Nanobody Side Chains at the Surface of a Bacterial N-Acetyltransferase

Target, UDP-4-amino-4,6-dideoxy-N-acetyl-beta-L-altrosamine N-acetyltransferase from Acinetobacter baumannii: MLDQKNAQLRLLGHDDLEMVLQWRNHDDIRKWMDNSDIITLSDHFAWFERNKNRTDRLFYIFEYQQQPQGYISFVMIPNSTAYEWGFYIKPDAEKGMGQLLGNIALNHAFNKLGLEKGFGQVLSFN
Starting binder, a nanobody (VHH) of 112 residues: EVQLVESGGGLVQAGGSLRLSCVASGITISNRTLAWYRQPPGNERDWVATILRSGPVYADSVKGRFTVSRDNAKNTLYLQMNSLEPEDTATYYCWDDRNRIWGQGTLVTVSS

This is the structural model for those sequences.
């Protein structure tokens, strides 16, 4: 049974980028992306560097029992409490991880980011 | 406490080479993700390169000219800079991603 006390979000860092890229380039995830092309490691790092300090975009690793299970992004709409969000779960994650991530992500957006109206692009395998 | 100390900066002519060092204390650098950034005068910090357990990754602007390496015995990260251009003029910083710690920086000036 999945327990929300064991779940957390932490900011995406350099150490995560290879892992997240493997998830992103997996066929089951990639085919649902706006850009379904294979992303190179160099391009993935360049993307992270262009975006990591933006105040209107935040990127997280979802962990369960301190193990990375998924990726989530928030893109805030200027001068608004509205946001766009999207996430995906690693390809071989235990059932229920997508729902758990969704729950803690909505709580995080409201309680930590002050965001109220989300427009989701759920890219997980719900 | 974690500390990163850069050194090796200086004045060099275009086309020249320079090697920067980042000595770490409070962490062991083997298999650790560390990065080099640079801040040109009056500009934001730009990513230069990251060394992962699996090897280095470079920004396109320095690929083929710069090489990152580590000496585990000296707990030191290096940045070898070759074929330097005036656009490489910046203060260069070492970064430990896990602890989010910067070094103090070392200035590199490339004259034409």
């Amino acid at each position: 049974m999945l327990d929300q006390k064991n779940a957390q979000l932490r900011l995406l860092g350099h150490d995560d980028l290879e892992m997240v890229l493997q998830w992103r380039n997996h066929d089951d995830i990639r085919k649902w992306m706006d850009n379904s092309d294979i992303i190179t490691l160099s391009d993935h790092f360049a993307w992270f560097e262009r975006n990591k300090n933006r105040t209107d975009r935040l990127f997280y690793i979802f962990e369960y029992q301190q193990q990375p299970q998924g990726y989530i992004s928030f893109v805030m709409i200027p001068n608004s409490t509205a946001y766009e969000w999207g996430f995906y779960i690693k390809p071989d994650a235990e059932k229920g991880m997508g729902q758990l991530l969704g729950n803690i992500a909505l709580n995080h957006a409201f309680n930590k980011l002050g965001l109220e109206k989300g427009f989701g692009q759920v890219l997980s395998f719900n | 406490e974690v500390q990163l100390v850069e050194s090796g900066g200086g004045l060099v002519q275009a086309g020249g080479s320079l090697r920067l060092s980042c000595v770490a204390s409070g962490i062991t650098i083997s298999n650790r993700t560390l990065a080099w950034y640079r801040q040109p005068p009056g500009n934001e910090r730009d990513w230069v390169a990251t060394i992962l357990r699996s090897g280095p990754v470079y920004a396109d602007s320095v690929k083929g000219r710069f090489t990152v390496s580590r000496d585990n015995a000296k707990n030191t990260l290096y940045l070898q800079m070759n074929s330097l251009e005036p656009e490489d003029t910046a203060t260069y910083y070492c970064w430990d991603d896990r602890n989010r710690i910067w070094g103090q920086g070392t200035l590199v000036t490339v004259s034409s």

Residues of both chains are numbered sequentially along the sequences above. The site on the target is mostly helical: H14, D15, E18, L41, S42, F45, A46 and E49 lie in helices, with G13 and K52 in loops beside them. It offers a greasy patch around L41, F45 and A46, bordered by the acidic D15, E18 and E49. In the starting binder, V57 and L52 of CDR2 and W47 of the framework cover the greasy patch, T50 also rests on F45, and S54 hydrogen-bonds to E18. T33 of CDR1 hydrogen-bonds to D15, Y37 of the framework reaches H14, E49 and K52, and D97 of CDR3 hydrogen-bonds to the backbone of H14. All structures here are computed, and the effect of each replacement is inferred from a structure prediction model's own judgement of the interface, not from an experiment. Each step alters the incumbent, the best design so far.

Step 1. The W95Y variant is set against the incumbent, and its binding to the target is predicted to be superior. Y95 is carried forward. Position 95 lies in CDR3, where the binder's W95 only grazes the target's H14, and Y95 has no lasting contact at all. The other change is that the binder's D97 no longer sits close to the target's D15. Both are negatively charged, so less repulsion may contribute, though the contacts explain little of the gain.

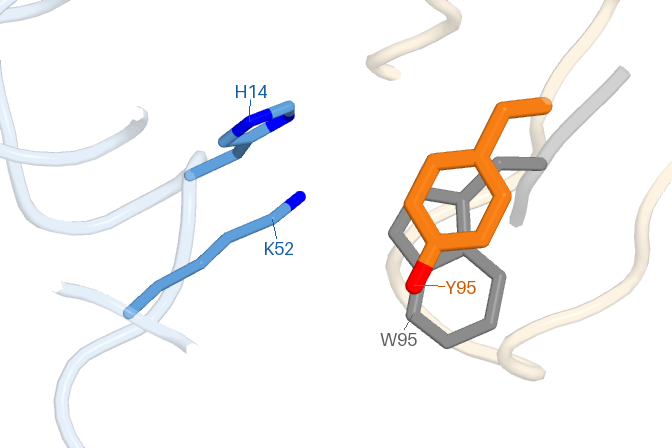
Close-up of W95Y, with the old side chain in gray, the new one in orange and target residues H14 and K52 in blue. Dashes in these pictures mark polar contacts in a single prediction; only those that persist from model to model count as bonds in the text.

Step 2. The binder bearing N31S and Y58A is predicted to underperform the incumbent by a wide margin, so the incumbent stays. N31, in CDR1, has no lasting contact to lose. Y58, in CDR2, hydrogen-bonds to the target's S42 through its backbone. The model offers no trustworthy placement for the variant, so its contacts cannot be read, and the two replacements cannot be judged separately.

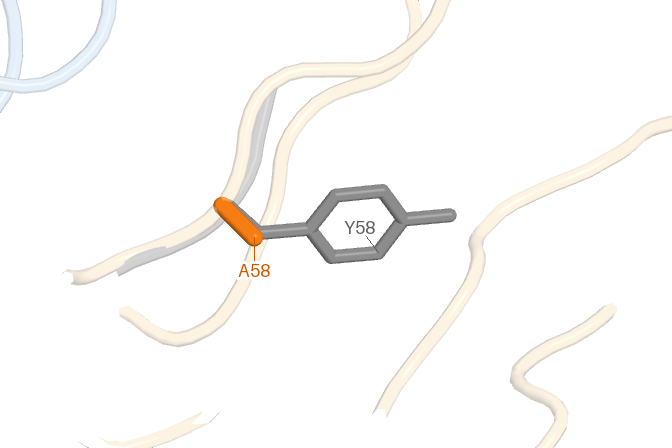
Close-up of Y58A, with no target residue near enough to be drawn.

Step 3. It seems that the L52F variant binds the target far less strongly than the incumbent, as predicted, and L52 is kept. L52 sits in CDR2 and lies against the target's F45. Phenylalanine is also greasy, so polarity is not the issue; its larger ring may simply not fit the space. The variant's own pose is too uncertain to confirm this.

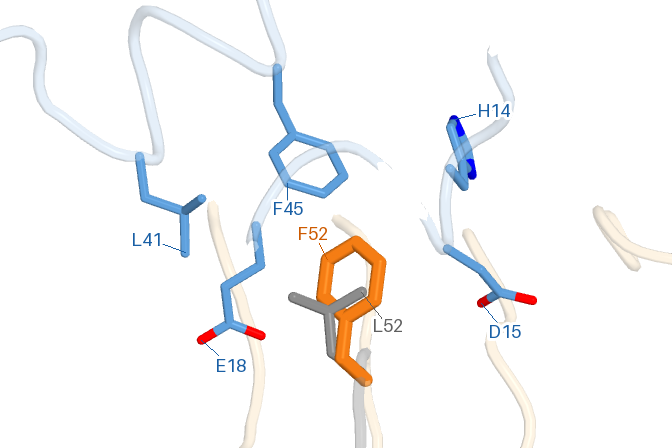
Close-up of L52F laid onto the earlier design's pose, with target residues H14, D15, E18, L41 and F45.

Step 4. The Y58L variant's predicted binding to the target falls far below the incumbent's, and Y58 remains. This replacement stands alone, unlike the one at position 58 in step 2. The known contact of Y58 is a hydrogen bond from its backbone to S42, which a new side chain does not directly remove. The contacts therefore do not explain the drop, and the model settles on no reliable pose.

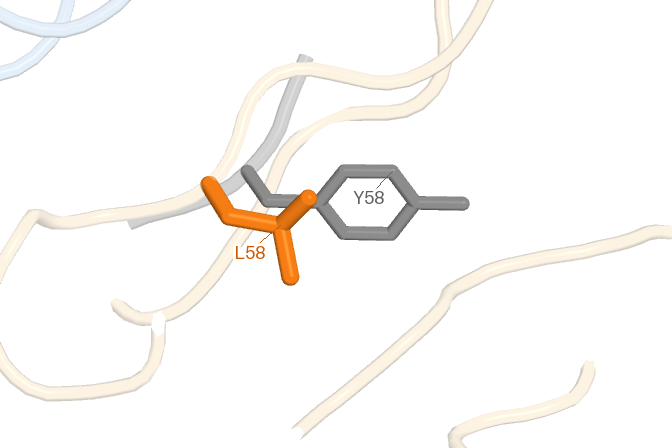
Close-up of Y58L, with no target residue near enough to be drawn.

Step 5. The variant with V57F and R98H is set against the incumbent, and its binding to the target is predicted to be far inferior. Neither replacement is kept. V57, in CDR2, nestles against L41, S42 and F45, while R98, in CDR3, forms a salt bridge with D15. A bulky ring at 57 may crowd the patch, and histidine carries less positive charge than arginine, but this pair cannot divide the blame. No dependable pose emerges.

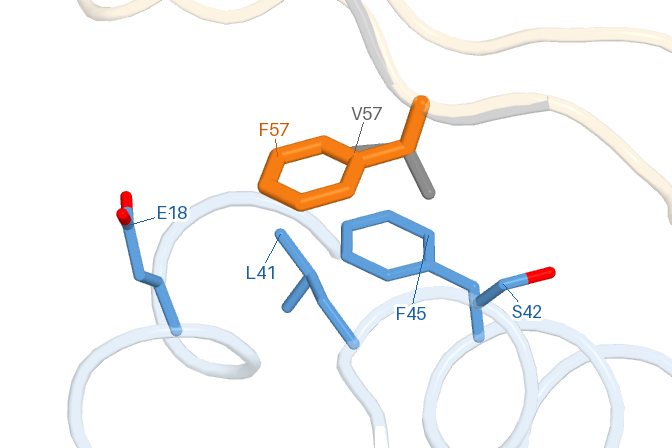
Close-up of V57F laid onto the earlier design's pose, with target residues E18, L41, S42 and F45.

Step 6. The binder bearing R98H alone is predicted to underperform the incumbent, by less than the pair in step 5. R98 stays. Its salt bridge with the target's D15 depends on a firm positive charge, and histidine is largely neutral near physiological pH, so a weakened charge pairing is a likely reason. The new contacts remain unresolved.

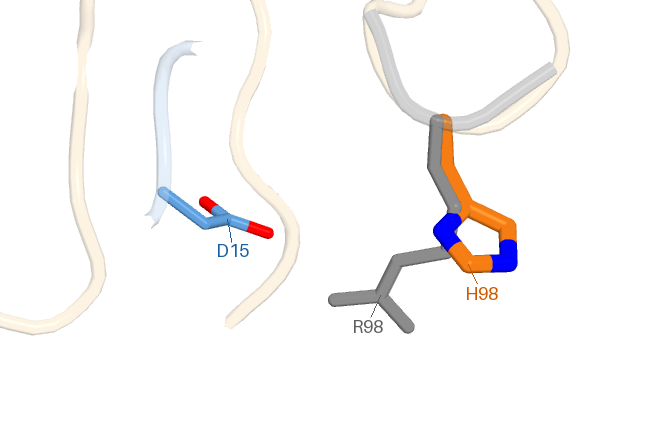
Close-up of R98H, with target residue D15.

Step 7. It seems that the variant with T33V and A59V binds the target far less strongly than the incumbent, by prediction, and both original residues remain. T33, in CDR1, hydrogen-bonds to D15; A59, in CDR2, has no lasting contact. Valine has no hydroxyl, so it cannot replace a side-chain hydrogen bond, which may matter here. The paired A59V leaves that unproven, and the model is unsure of the pose.

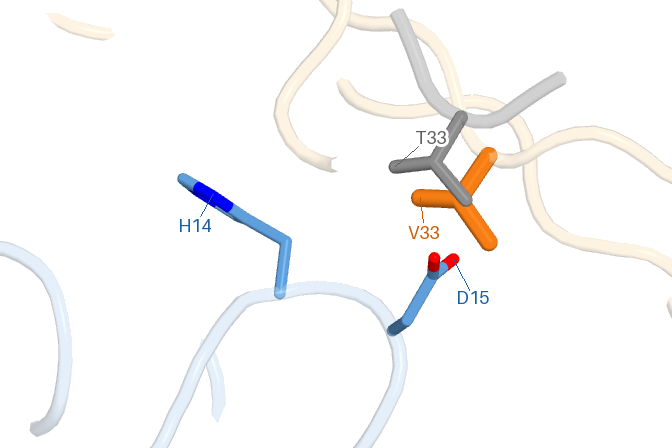
Close-up of T33V, with target residues H14 and D15.

Step 8. The predicted binding of the L52F and Y95W variant falls far short of the incumbent's. L52 and Y95 stay. This restores the starting tryptophan at 95 while again putting phenylalanine against F45. Since L52F also did badly alone in step 3, its bulk is a plausible cause, but the share owed to Y95W is unknown. The pose is again unreliable.

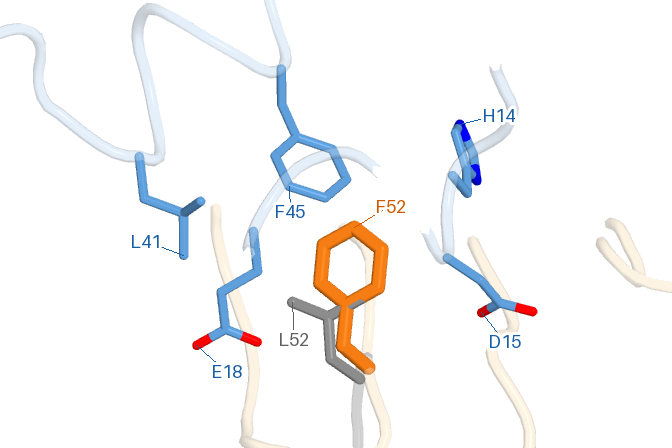
Close-up of L52F laid onto the earlier design's pose, with target residues H14, D15, E18, L41 and F45.

Step 9. The variant with L52S and Y58P is set against the incumbent, and its binding to the target is predicted to be superior. Both replacements are carried forward. S52 still touches F45 and adds a hydrogen bond to E18, a polar partner that leucine's side chain could not engage this way. P58 merely brushes S42, whose hydrogen bond with the backbone of residue 58 is gone. Elsewhere, the backbone of S54 now hydrogen-bonds to E18 and Y95 rests on H14, while T33 loses its bond to D15. The new polar contact at E18 may help, but the two replacements are not separated.

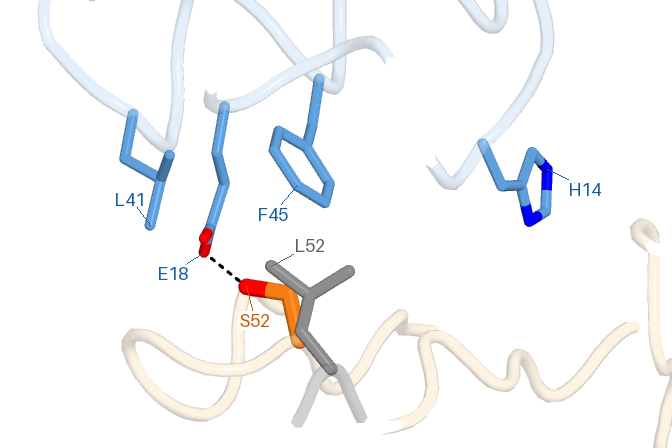
Close-up of L52S, with target residues H14, E18, L41 and F45.

Step 10. The binder bearing S54T is predicted to underperform the incumbent, so S54 stays. Position 54 is in CDR2, where serine bonds to E18 through both its side chain and its backbone. T54 keeps a hydrogen bond to E18 and leans on it, but the backbone bond disappears and S52 loses its contact with F45. T33 regains its bond to D15, while the binder's D60 comes near the like-charged D43 of the target. Threonine's added bulk may disturb the tight fit.

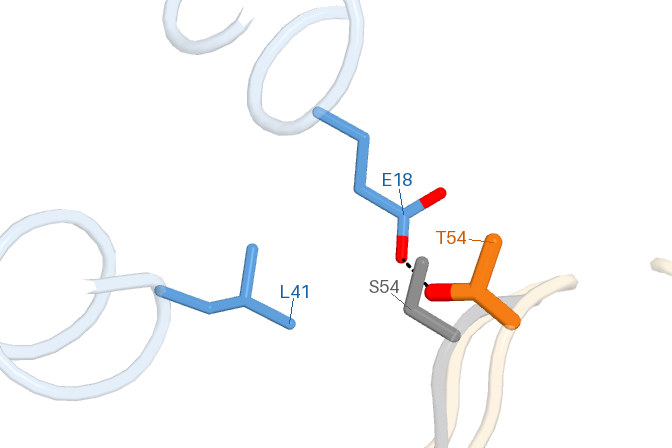
Close-up of S54T, with target residues E18 and L41.

Step 11. It seems, on the model's estimate, that the variant with S54Q and Y95F binds the target less strongly than the incumbent. Neither replacement is kept. The binder takes up a different pose: Q54 hydrogen-bonds to the target's R50 instead of E18, and F95 grazes S42 rather than resting on H14. Glutamine's greater length may be too much beside E18, but the two changes arrive together.

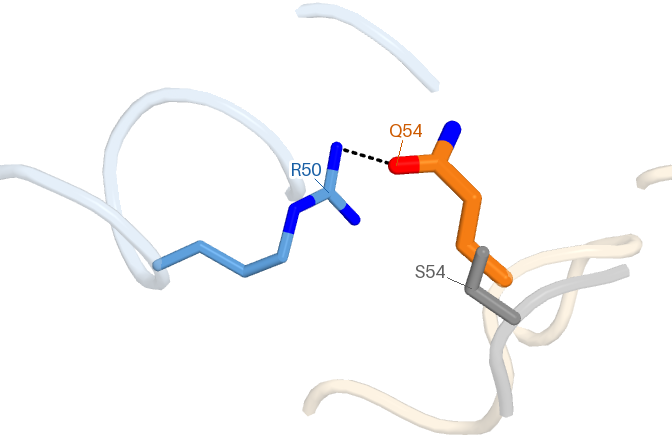
Close-up of S54Q, with the old binder laid onto the new pose and target residue R50.

Step 12. The predicted binding of the S54D and D97G variant falls far below the incumbent's, and S54 and D97 stay. D54 would bring a negative charge toward the negative E18. G97 has no side chain to hydrogen-bond to the backbone of H14, as D97 does. Either could hurt; the pair does not say which, and the model commits to no pose.

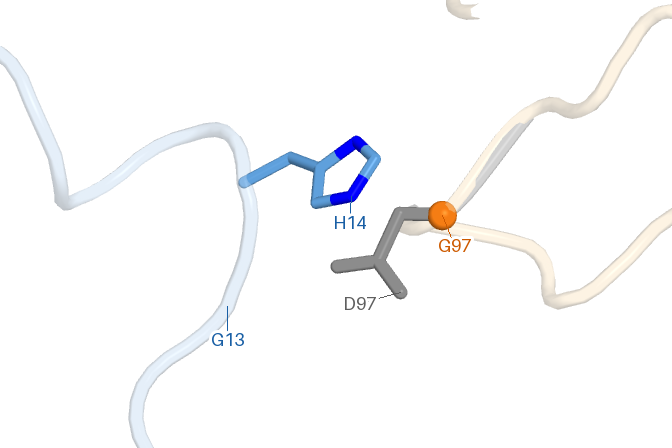
Close-up of D97G laid onto the earlier design's pose, with target residues G13 and H14.

Step 13. The S54F variant is set against the incumbent, and its binding to the target is predicted to be far inferior. S54 stays. A large, greasy ring replaces a small hydroxyl that hydrogen-bonds to E18, and it cannot make that bond. Lost polarity is a likely reason, although the variant's actual contacts are uncertain.

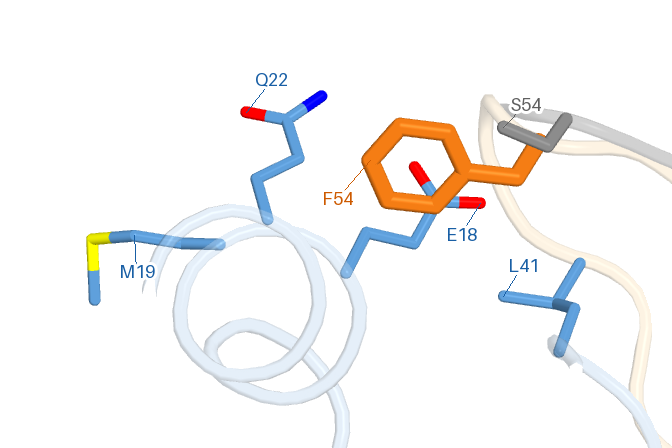
Close-up of S54F laid onto the earlier design's pose, with target residues E18, M19, Q22 and L41.

Step 14. The binder bearing R98T is predicted to underperform the incumbent by a wide margin, and R98 stays. Threonine is uncharged and cannot form the salt bridge that R98 makes with D15. As with R98H in step 6, losing positive charge is the simplest inference, even without a pose to trust.

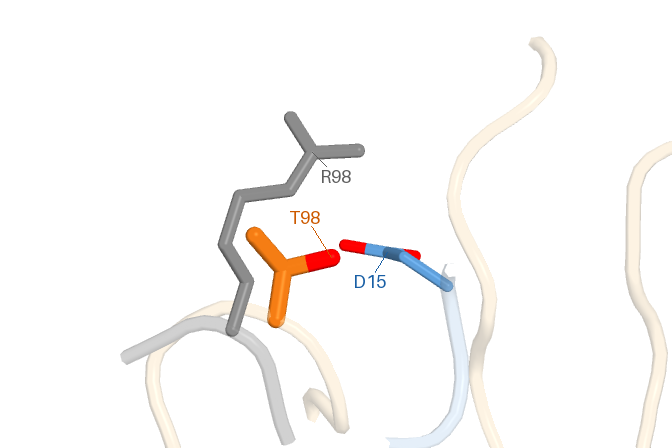
Close-up of R98T laid onto the earlier design's pose, with target residue D15.

Step 15. It seems that the Y95S variant binds the target far less strongly than the incumbent, as the model predicts. Y95 stays. Its ring rests on H14, whereas S95 has no lasting contact, and the binder shifts. T33 regains its bond to D15, and both P58, through its backbone, and D60 bond to S42. Against that, S52 loses E18 and F45, and the backbone of S54 lets go of E18. Serine may be too small to hold this spot.

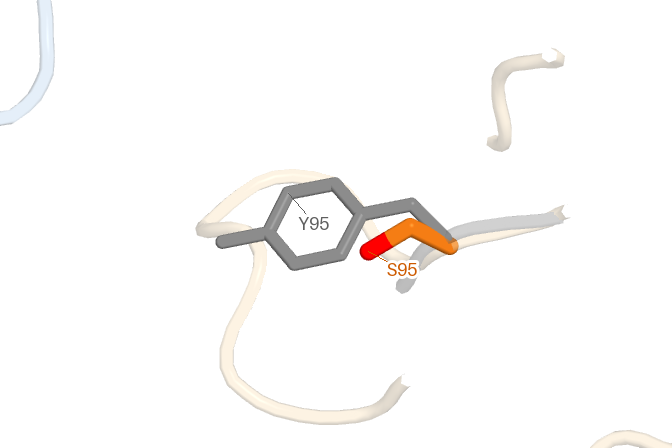
Close-up of Y95S, with the old binder laid onto the new pose and no target residue near enough to be drawn.

Step 16. The predicted binding of the T50I and S52V variant falls far below the incumbent's. T50 and S52 stay. Both lie in CDR2 against F45, and S52 also hydrogen-bonds to E18. Valine cannot make that bond, which may count against it, but T50I could equally be responsible. The pose is unclear.

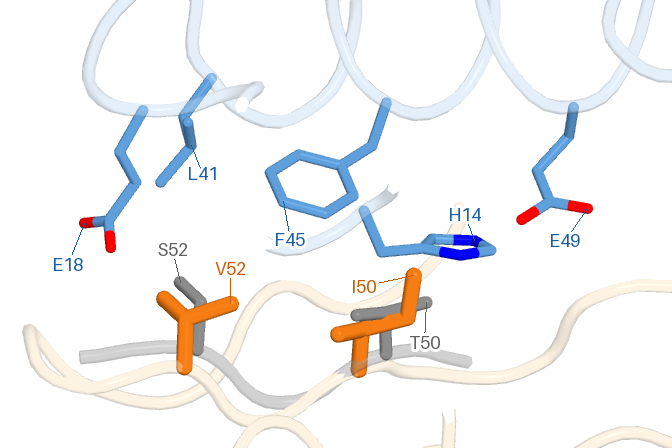
Close-up of T50I and S52V, with target residues H14, E18, L41, F45 and E49.

Step 17. The A35P variant is set against the incumbent, and its binding to the target is predicted to be far superior. P35 is carried forward. In CDR1, A35 scarcely meets H14, while P35 lies firmly against it. Nearby, R32 gains a salt bridge with D15 and the backbone of T33 hydrogen-bonds to D15; Y95 gives up its contact with H14. Proline's larger nonpolar surface may account for the closer fit at H14.

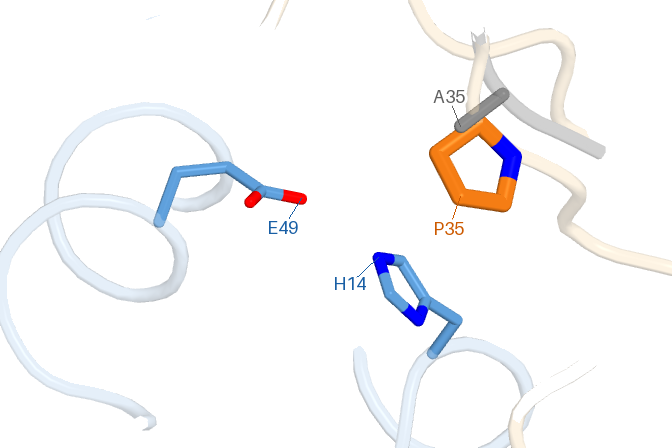
Close-up of A35P, with target residues H14 and E49.

The best design overall is the one from step 17, which carries A35P, L52S, Y58P and W95Y and is predicted to bind far better than the starting binder: EVQLVESGGGLVQAGGSLRLSCVASGITISNRTLPWYRQPPGNERDWVATISRSGPVPADSVKGRFTVSRDNAKNTLYLQMNSLEPEDTATYYCYDDRNRIWGQGTLVTVSS

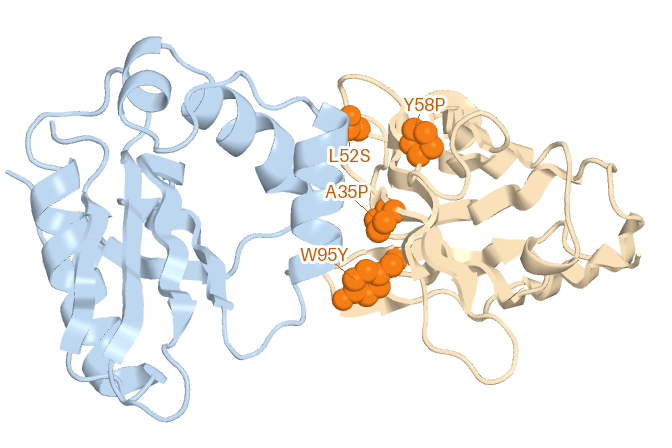
The whole final complex, with the target in pale blue, the binder in pale orange and the side chains that differ from the start as orange spheres.

What does this target want from a binder? The predictions favor positive charge facing D15: R98 suffers from both replacements tried alone, and R32 joins it in the final design. Facing E18, they favor small hydroxyl residues at 52 and 54. At 54, even threonine is predicted to be worse, and phenylalanine much worse; aspartate also fails, though only alongside D97G. Around F45 and L41, compact contacts from T50, S52 and V57 serve, with W47 covering F45 and A46. Phenylalanine at 52 is best avoided, and probably at 57 too, though V57F was tried only with R98H. Near H14, proline at 35 is strongly favored, and D97 appears useful, though never tested alone. Tyrosine at 95 is preferred to tryptophan or serine, even though its contact with H14 comes and goes. Position 58 needs caution: leucine fails alone, while proline succeeds only in company with L52S. Y37, which reaches H14, E49 and K52, was never varied, so its importance rests on its contacts alone.